The target is an R3H domain-containing protein from Dothideomycetes.

Target sequence: MPAVVGPHNLPAIPDEKLIEALESPRDRLFVLKLEQDFIDFIKDSRENELSLPNCNTFYRMLAHRLADYYLLGHVVDNTMTGVKITRTPYCRM

Starting binder: MASSSGLSPEQRERVRRLIEANWAALLEAWGVMARILRRGKRLVAELEAAGEEEAARRVRERVREALAAIDEAMDEGSELDDELQELLR

Computed backbone of the complex, before any changes:
């Protein structure tokens, strides 16, 4: 199911897996880094996509969930083993 | 299972510092992977636009190889994290 991108469906809080990751000292480092990258991407209109490496299933899952939270598009890019993050009309800070 | 009761308070503190340093190294390696991927995709796109398809294929392959090497090192760092965490249990 694609991410919901309408204004009436903006998530009010991060999902449970993101909250769990923020409570882990190790996983929190990656979530915060991803979040900063997403914020920078949203603010910088010079790039049409943000490429993330696919280092393991757990961190890829976090990237997809964080992209959902910010209402960003996200797809797997198998050409060079990554995840492609894209803007939507509804993406937010 | 490994016992955590064999370490002195000083040794436990040293292990904690090593754990945190290893996490920082893993995060840095992830950042290097991201930069290689981004720059590689840009170069491939430029080469394809110029009609340089063989060069684009070679760059794509080299990027995959570089990312795989870093990913393997990160796997080893994750195993080290597991081992260090076991010392504190």
């Amino acid at each position: 199911m694609p991410a919901v991108v309408g204004p009436h469906n903006l998530p009010a809080i991060p999902d449970e897996k993101l909250i769990e990751a923020l409570e882990s000292p190790r996983d929190r480092l990656f979530v915060l880094k991803l979040e900063q990258d997403f914020i920078d991407f949203i603010k910088d209109s010079r790039e049409n996509e943000l490429s993330l490496p696919n280092c393991n299933t757990f961190y890829r899952m976090l990237a997809h969930r964080l992209a959902d939270y910010y209402l960003l598009g996200h797809v797997v890019d198998n050409t060079m083993t990554g995840v492609k993050i894209t803007r939507t009309p509804y993406c937010r800070m | 299972m490994a016992s955590s009761s064999g370490l002195s308070p000083e040794q436990r503190e040293r292990v904690r510092r090593l754990i945190e340093a290893n996490w920082a190294a893993l995060l840095e390696a992830w950042g290097v992977m991201a930069r290689i991927l981004r720059r590689g995709k840009r170069l491939v796109a430029e080469l394809e636009a110029a009609g340089e398809e063989e060069a684009a294929r070679r760059v794509r392959e080299r990027v995959r190889e570089a990312l795989a090497a870093i990913d393997e090192a990160m796997d080893e760092g994750s195993e080290l994290d597991d081992e260090l965490q076991e010392l504190l249990r």

All structures here are modelled, and every verdict on binding is a prediction drawn from those models, not a measurement.

With R64H, L67Q and D81E, is the binder predicted to become less sticky? Yes, and the model cannot place it reliably. Its Arg64 had hydrogen-bonded to the backbone of target Thr79, Leu67 had grazed target Met80 and Thr81, and Asp81 had paired with target Arg26. Histidine may be too short to replace that arginine.

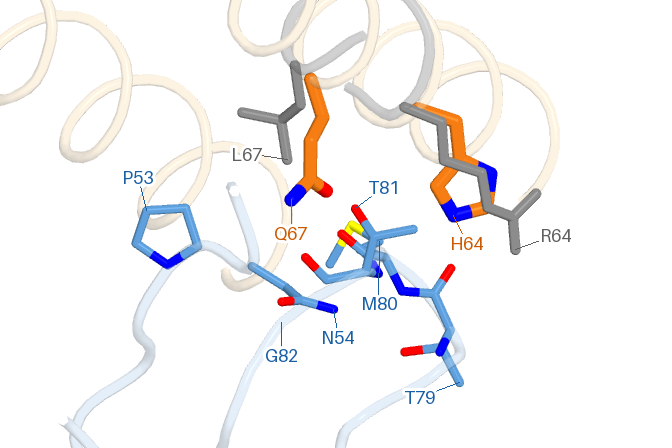
R64H and L67Q on the earlier pose near target Thr79, Met80 and Thr81, with old side chains gray, new ones orange and target residues blue. Throughout, dashed lines are the polar contacts of just the one model drawn; the discussion ignores those that don't recur across predictions.

Which is predicted to bind more tightly, the starting design or a variant with M33E, L37F, L67T and D71L? The starting design, by far; the variant finds no dependable pose. Binder Met33 and Leu37 both lay against target Pro53, a nonpolar surface that probably suits glutamate poorly.

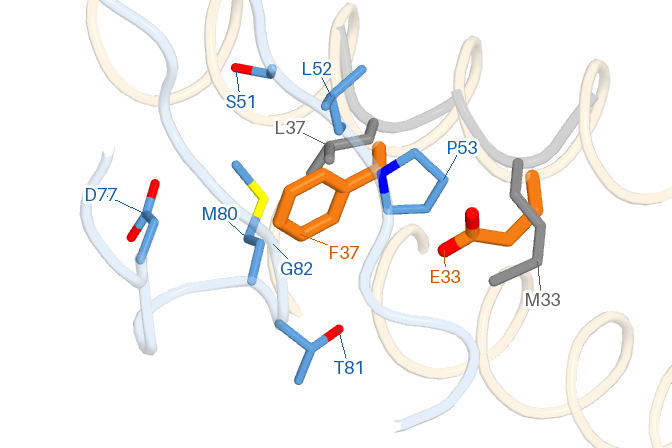
L37F and M33E on the earlier pose, by target Ser51, Leu52 and Pro53.

Do L27A, M33F, L37M and R60Y favour or disfavour predicted binding? They strongly disfavour it, leaving the pose uncertain. Alanine would offer less than binder Leu27 did to target Leu29, Phe30 and Lys33, while phenylalanine at 33 might crowd target Pro53.

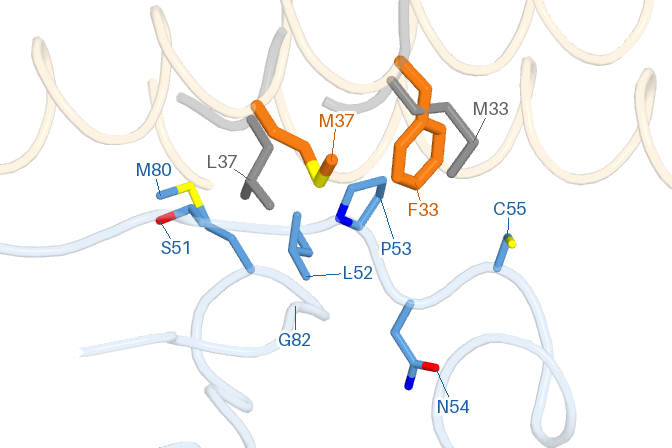
L37M and M33F on the earlier pose, by target Leu52, Pro53 and Cys55.

Do W23H, G31N and R60E reduce predicted binding? No, they increase it, and all are carried forward. In the binder's first helix, His23 keeps tryptophan's contacts with target Pro25 and Arg26 but loses Leu29, and Asn31 brushes target Lys33. In the second helix, Glu60 rests on target Met80 as arginine did. Binder Leu26 also reaches target Arg26, and binder Trp30 trades target Lys33 for Tyr59, so the gain may reflect a better overall fit.

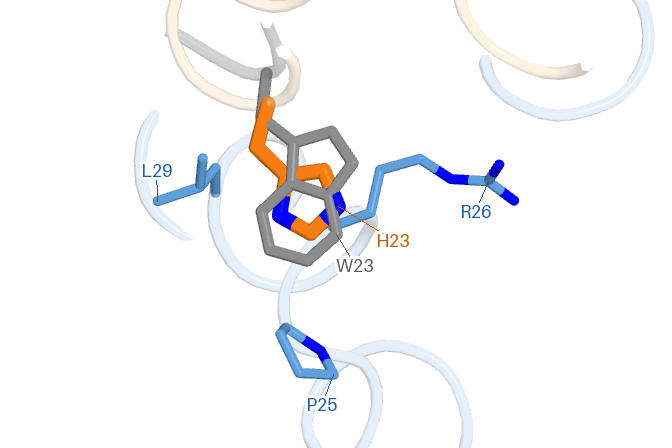
W23H beside target Pro25, Arg26 and Leu29.

Is the binder expected to be less sticky with L37E, V44L and E60R? Yes, much less, with no trustworthy pose. Binder Leu37 had covered target Ser51, Leu52, Pro53, Met80 and Gly82, and burying a charge there is probably costly. The other mutations both alter side chains that touched target Met80.

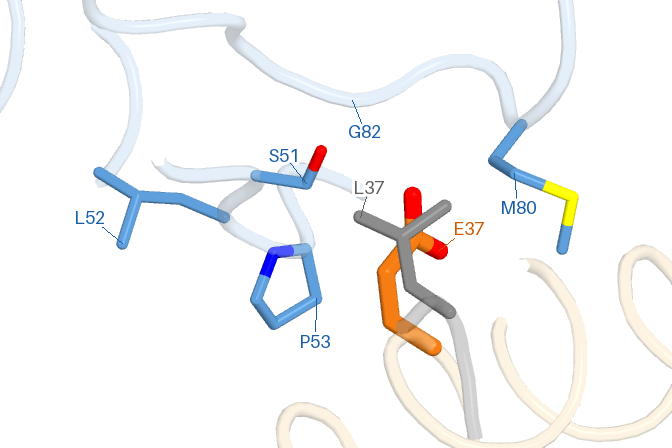
L37E among target Leu52, Pro53 and Met80.

Does the model expect tighter binding from the best design so far or from its L26V, A34L, E60A, D81N variant? From the best design so far, by a wide margin; the variant has no clear placement. Leucine may not fit where binder Ala34 met target Pro53, and neutral Asn81 cannot keep the salt bridge to target Arg26.

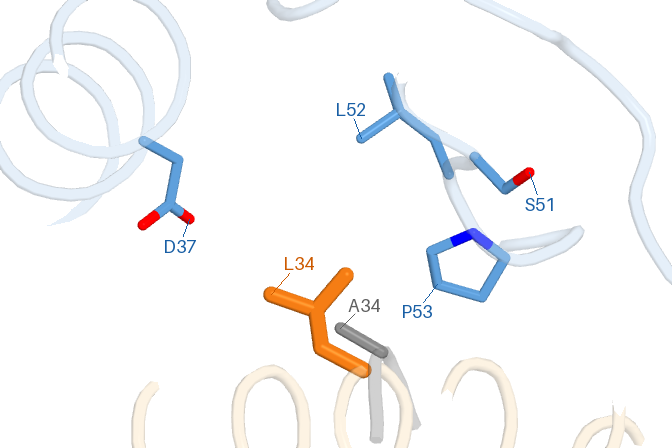
A34L beside target Ser51, Leu52 and Pro53.

Would L26K, R38Y and E60R help or hinder modelled binding? They hinder it greatly, and no convincing pose emerges. Lysine would put a positive charge where binder Leu26 touched target Arg26 and Phe30, and tyrosine may not reproduce binder Arg38's hydrogen bond to the backbone of target Ser51. Arg60 seems an unlikely sole cause, since the starting design docked with it.

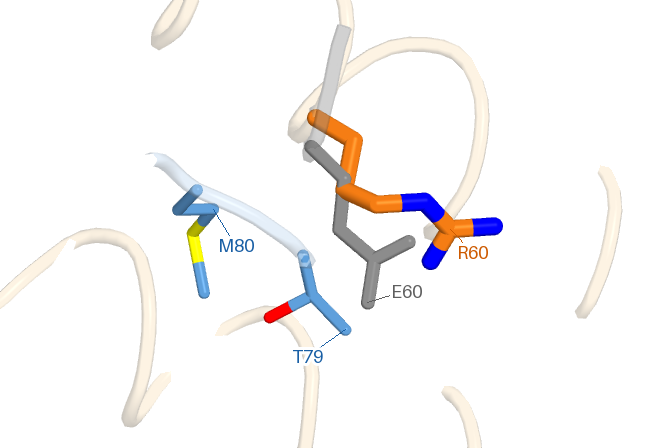
E60R on the earlier pose, by target Thr79 and Met80.

Do M33A and S78F weaken binding in the model? No, they strengthen it, and both are kept. Binder Ser78 had only skimmed target Arg26, whereas Phe78 lies against Arg26, Asn56, Phe58 and Tyr59. An aromatic ring suits both arginine's flat end and other rings, making this the likelier source of the gain. Binder Ala33 still touches target Pro53 and Cys55, as methionine did.

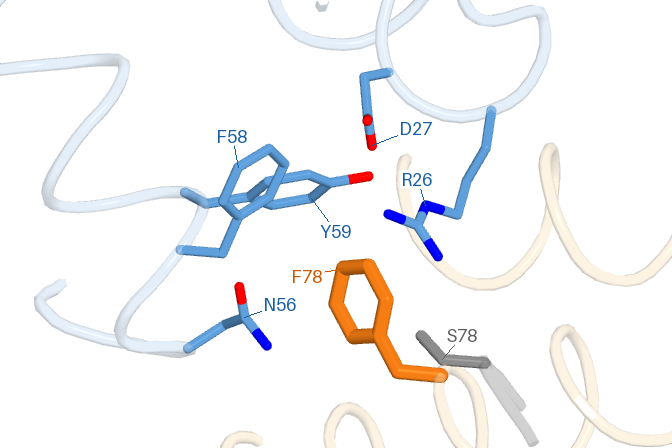
S78F among target Arg26, Asn56, Phe58 and Tyr59.

Do L26F, W30I, A56I and E61R make the binder less sticky in the prediction? No, stickier, and this becomes the best design so far. Binder Phe26 meets target Phe30 as well as Arg26. Binder Ile30 keeps target Phe30 and Tyr59 but gives up tryptophan's reach to Leu34, Leu52 and Pro53, while binder Leu67 gains Pro53 and Thr81. A smaller side chain at 30 may let the helices settle better. Binder positions 56 and 61 make no lasting contact.

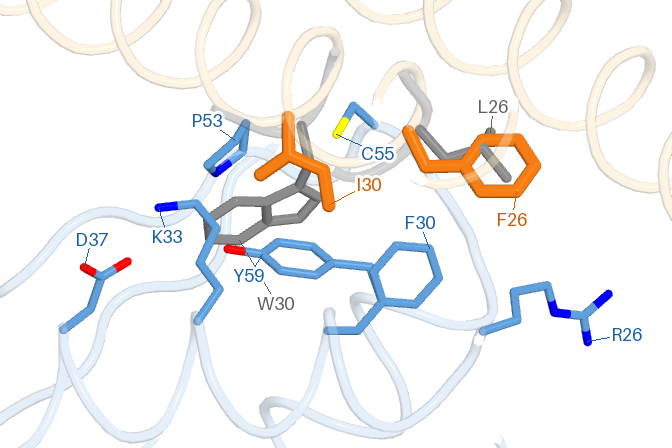
W30I and L26F near target Arg26, Phe30 and Tyr59.

Which should hold the target more tightly, the best design so far or its L67Q, I70Y, M74T variant? The best design so far is predicted to, by a long way; the variant cannot be placed with confidence. Binder Leu67 had touched target Pro53, Ile70 target Cys55, and Met74 target Phe30. More polar replacements probably spoil this greasy face of the second helix.

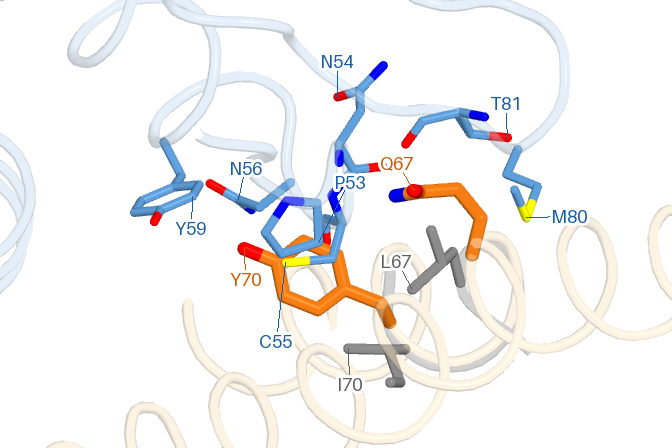
L67Q and I70Y on the earlier pose, by target Pro53, Cys55 and Thr81.

Are H23Y, K41R and V44L favourable or unfavourable for predicted binding? Highly unfavourable. None of the new side chains holds a steady contact. The binder loses His23's contacts with target Arg26 and Leu29, Lys41's salt bridge to target Glu49, and much of its grip on target Met80. Each replacement is bulkier, which may unseat it.

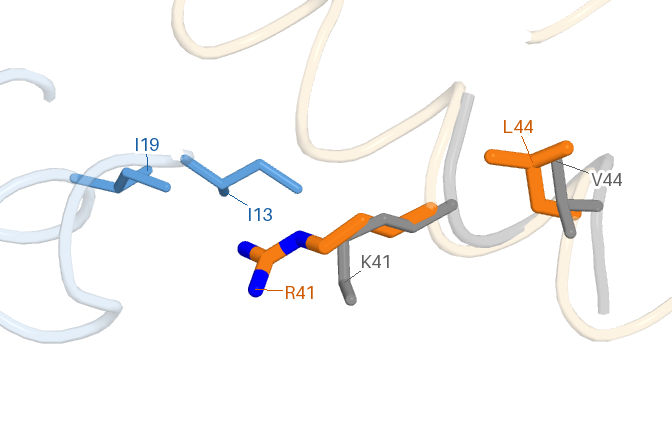
K41R and V44L, with the old binder laid onto the new pose and target Ile13 and Ile19 drawn.

Do L27Y, I30Y, M74W and F78S lower computed binding? Yes, sharply. Both new tyrosines reach target Lys33, but binder Trp74 loses methionine's contact with target Phe30. Binder Ser78 loses it too and only grazes target Arg26. The added rings apparently cannot make up for weaker packing around target Phe30.

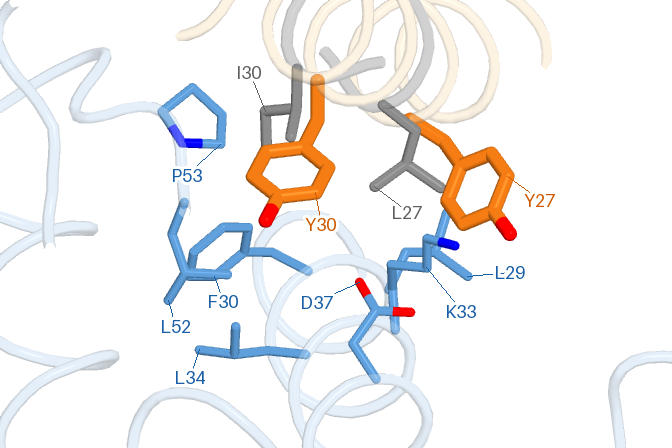
I30Y and L27Y near target Leu29, Phe30 and Lys33.

With I30Y and K41R, is the binder predicted to be less sticky? Yes. Binder Arg41 keeps the salt bridge to target Glu49, adds one to Asp77 and hydrogen-bonds to Ser51, all seemingly helpful. But binder Tyr30 exchanges target Tyr59 for Pro53 and Cys55, and binder Phe26 loses target Phe30. Bulk at binder position 30 is a plausible culprit, though the contacts do not settle it.

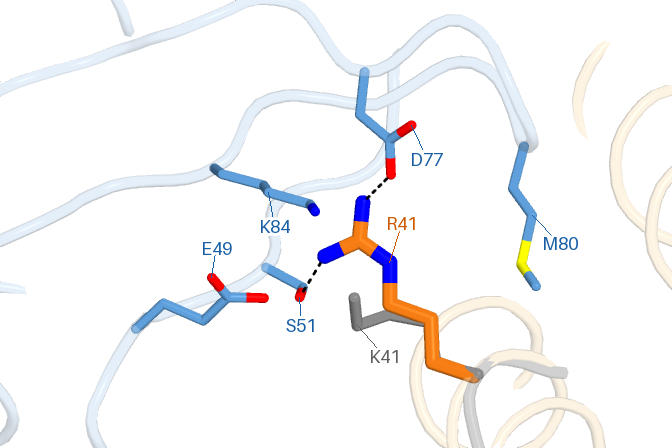
K41R among target Glu49, Ser51, Asp77 and Met80.

Between the best design so far and its F26Y, E60Y, I70E, D71E variant, which is the tighter predicted binder? The best design so far, by a large margin; the variant's pose is unresolved. Binder Ile70 and Asp71 both touched target Cys55, and neighbouring glutamates may suit that spot poorly. The tyrosines also alter the surfaces facing target Phe30 and Met80.

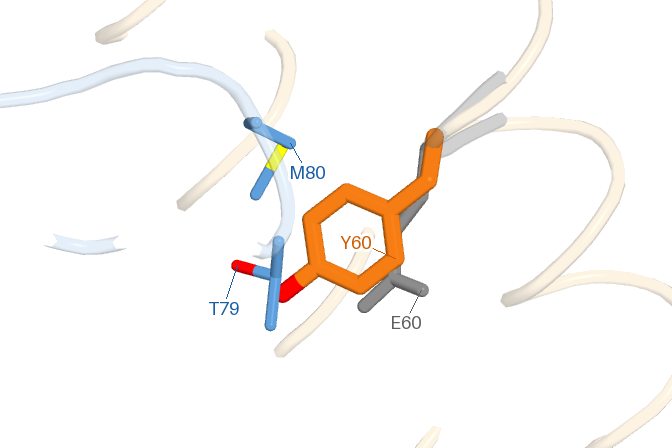
E60Y on the earlier pose, by target Thr79 and Met80.

Do I30W, N31D and F78V work for or against modelled binding? Heavily against it. Binder Asp31 turns a hydrogen bond with target Lys33 into a salt bridge, but Trp30 loses isoleucine's contact with target Tyr59, and Val78 no longer reaches target Phe30. Poorer nonpolar packing probably outweighs the new charge pair.

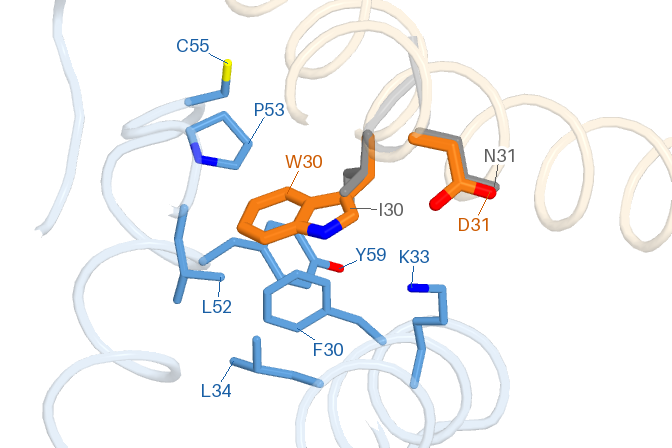
I30W and N31D near target Phe30, Lys33 and Tyr59.

Do F26L, A34S and D71G reduce expected binding? No, they increase it, and all are retained. Binder Leu26 covers target Arg26 and Phe30 as phenylalanine did, Ser34 stays on target Pro53, and Gly71 withdraws almost entirely from target Cys55. Binder Lys41 regains a salt bridge to target Asp77. Removing an acid beside Cys55 may help, but no mutation is tested alone.

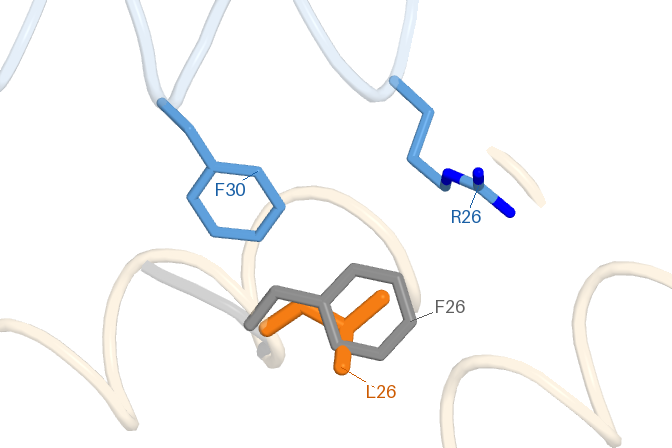
F26L beside target Arg26 and Phe30.

Does the model find the binder less sticky with H23D, N31D, A33H and L37S? Yes, far less, and the pose moves. Binder His33 hydrogen-bonds to the backbone of target Ser51, but Ser37 abandons leucine's packing on target Leu52, Pro53 and Met80, probably a major loss. Binder Asp23 leaves target Arg26 for Leu29, and Asp31 pairs with target Lys33 while sitting near the like charge of target Asp37.

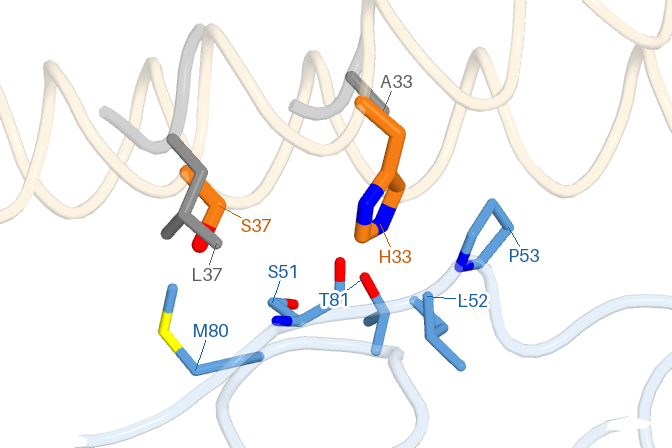
A33H and L37S near target Ser51, Pro53 and Met80, with the old binder laid onto the new pose.

The best design overall comes from the F26L, A34S, D71G trial. It is predicted to bind far better than the starting design, with a confidently modelled interface.

Final binder: MASSSGLSPEQRERVRRLIEANHAALLEAINVASRILRRGKRLVAELEAAGEEEAIRRVERRVREALAAIGEAMDEGFELDDELQELLR

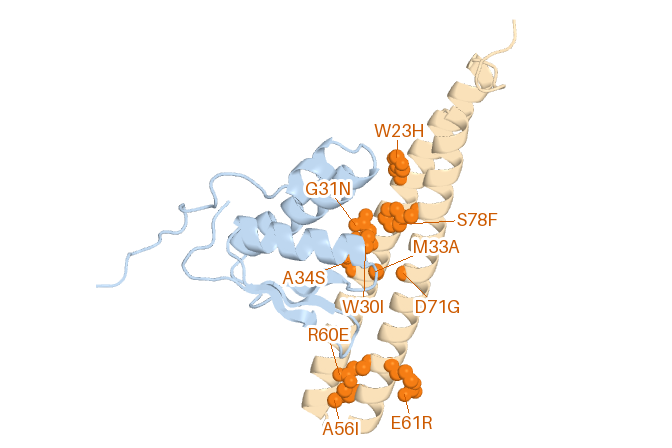
The final complex, with the target pale blue, the binder pale orange and side chains that differ from the start as orange spheres.

What does this target want? Mutations always came in groups, so preferences at single positions remain inferences. The predictions favour nonpolar packing around target Arg26, Phe30 and Tyr59, supplied by binder Leu26, a compact Ile30, a flexible Met74 and an aromatic Phe78. Around target Pro53 and Met80, they favour small side chains at binder positions 33 and 34, leucines at 37 and 67, and valine at 44.

The favoured polar contacts join binder Lys41 to target Glu49 and Asp77, binder Asp81 to target Arg26, binder Asn31 to target Lys33, and binder Arg64 to the backbone of target Thr79. The predictions argue against polar replacements for binder Leu37 or Leu67, large rings at 30 or 33, shrinking Phe78, and adding salt bridges at the expense of nonpolar fit.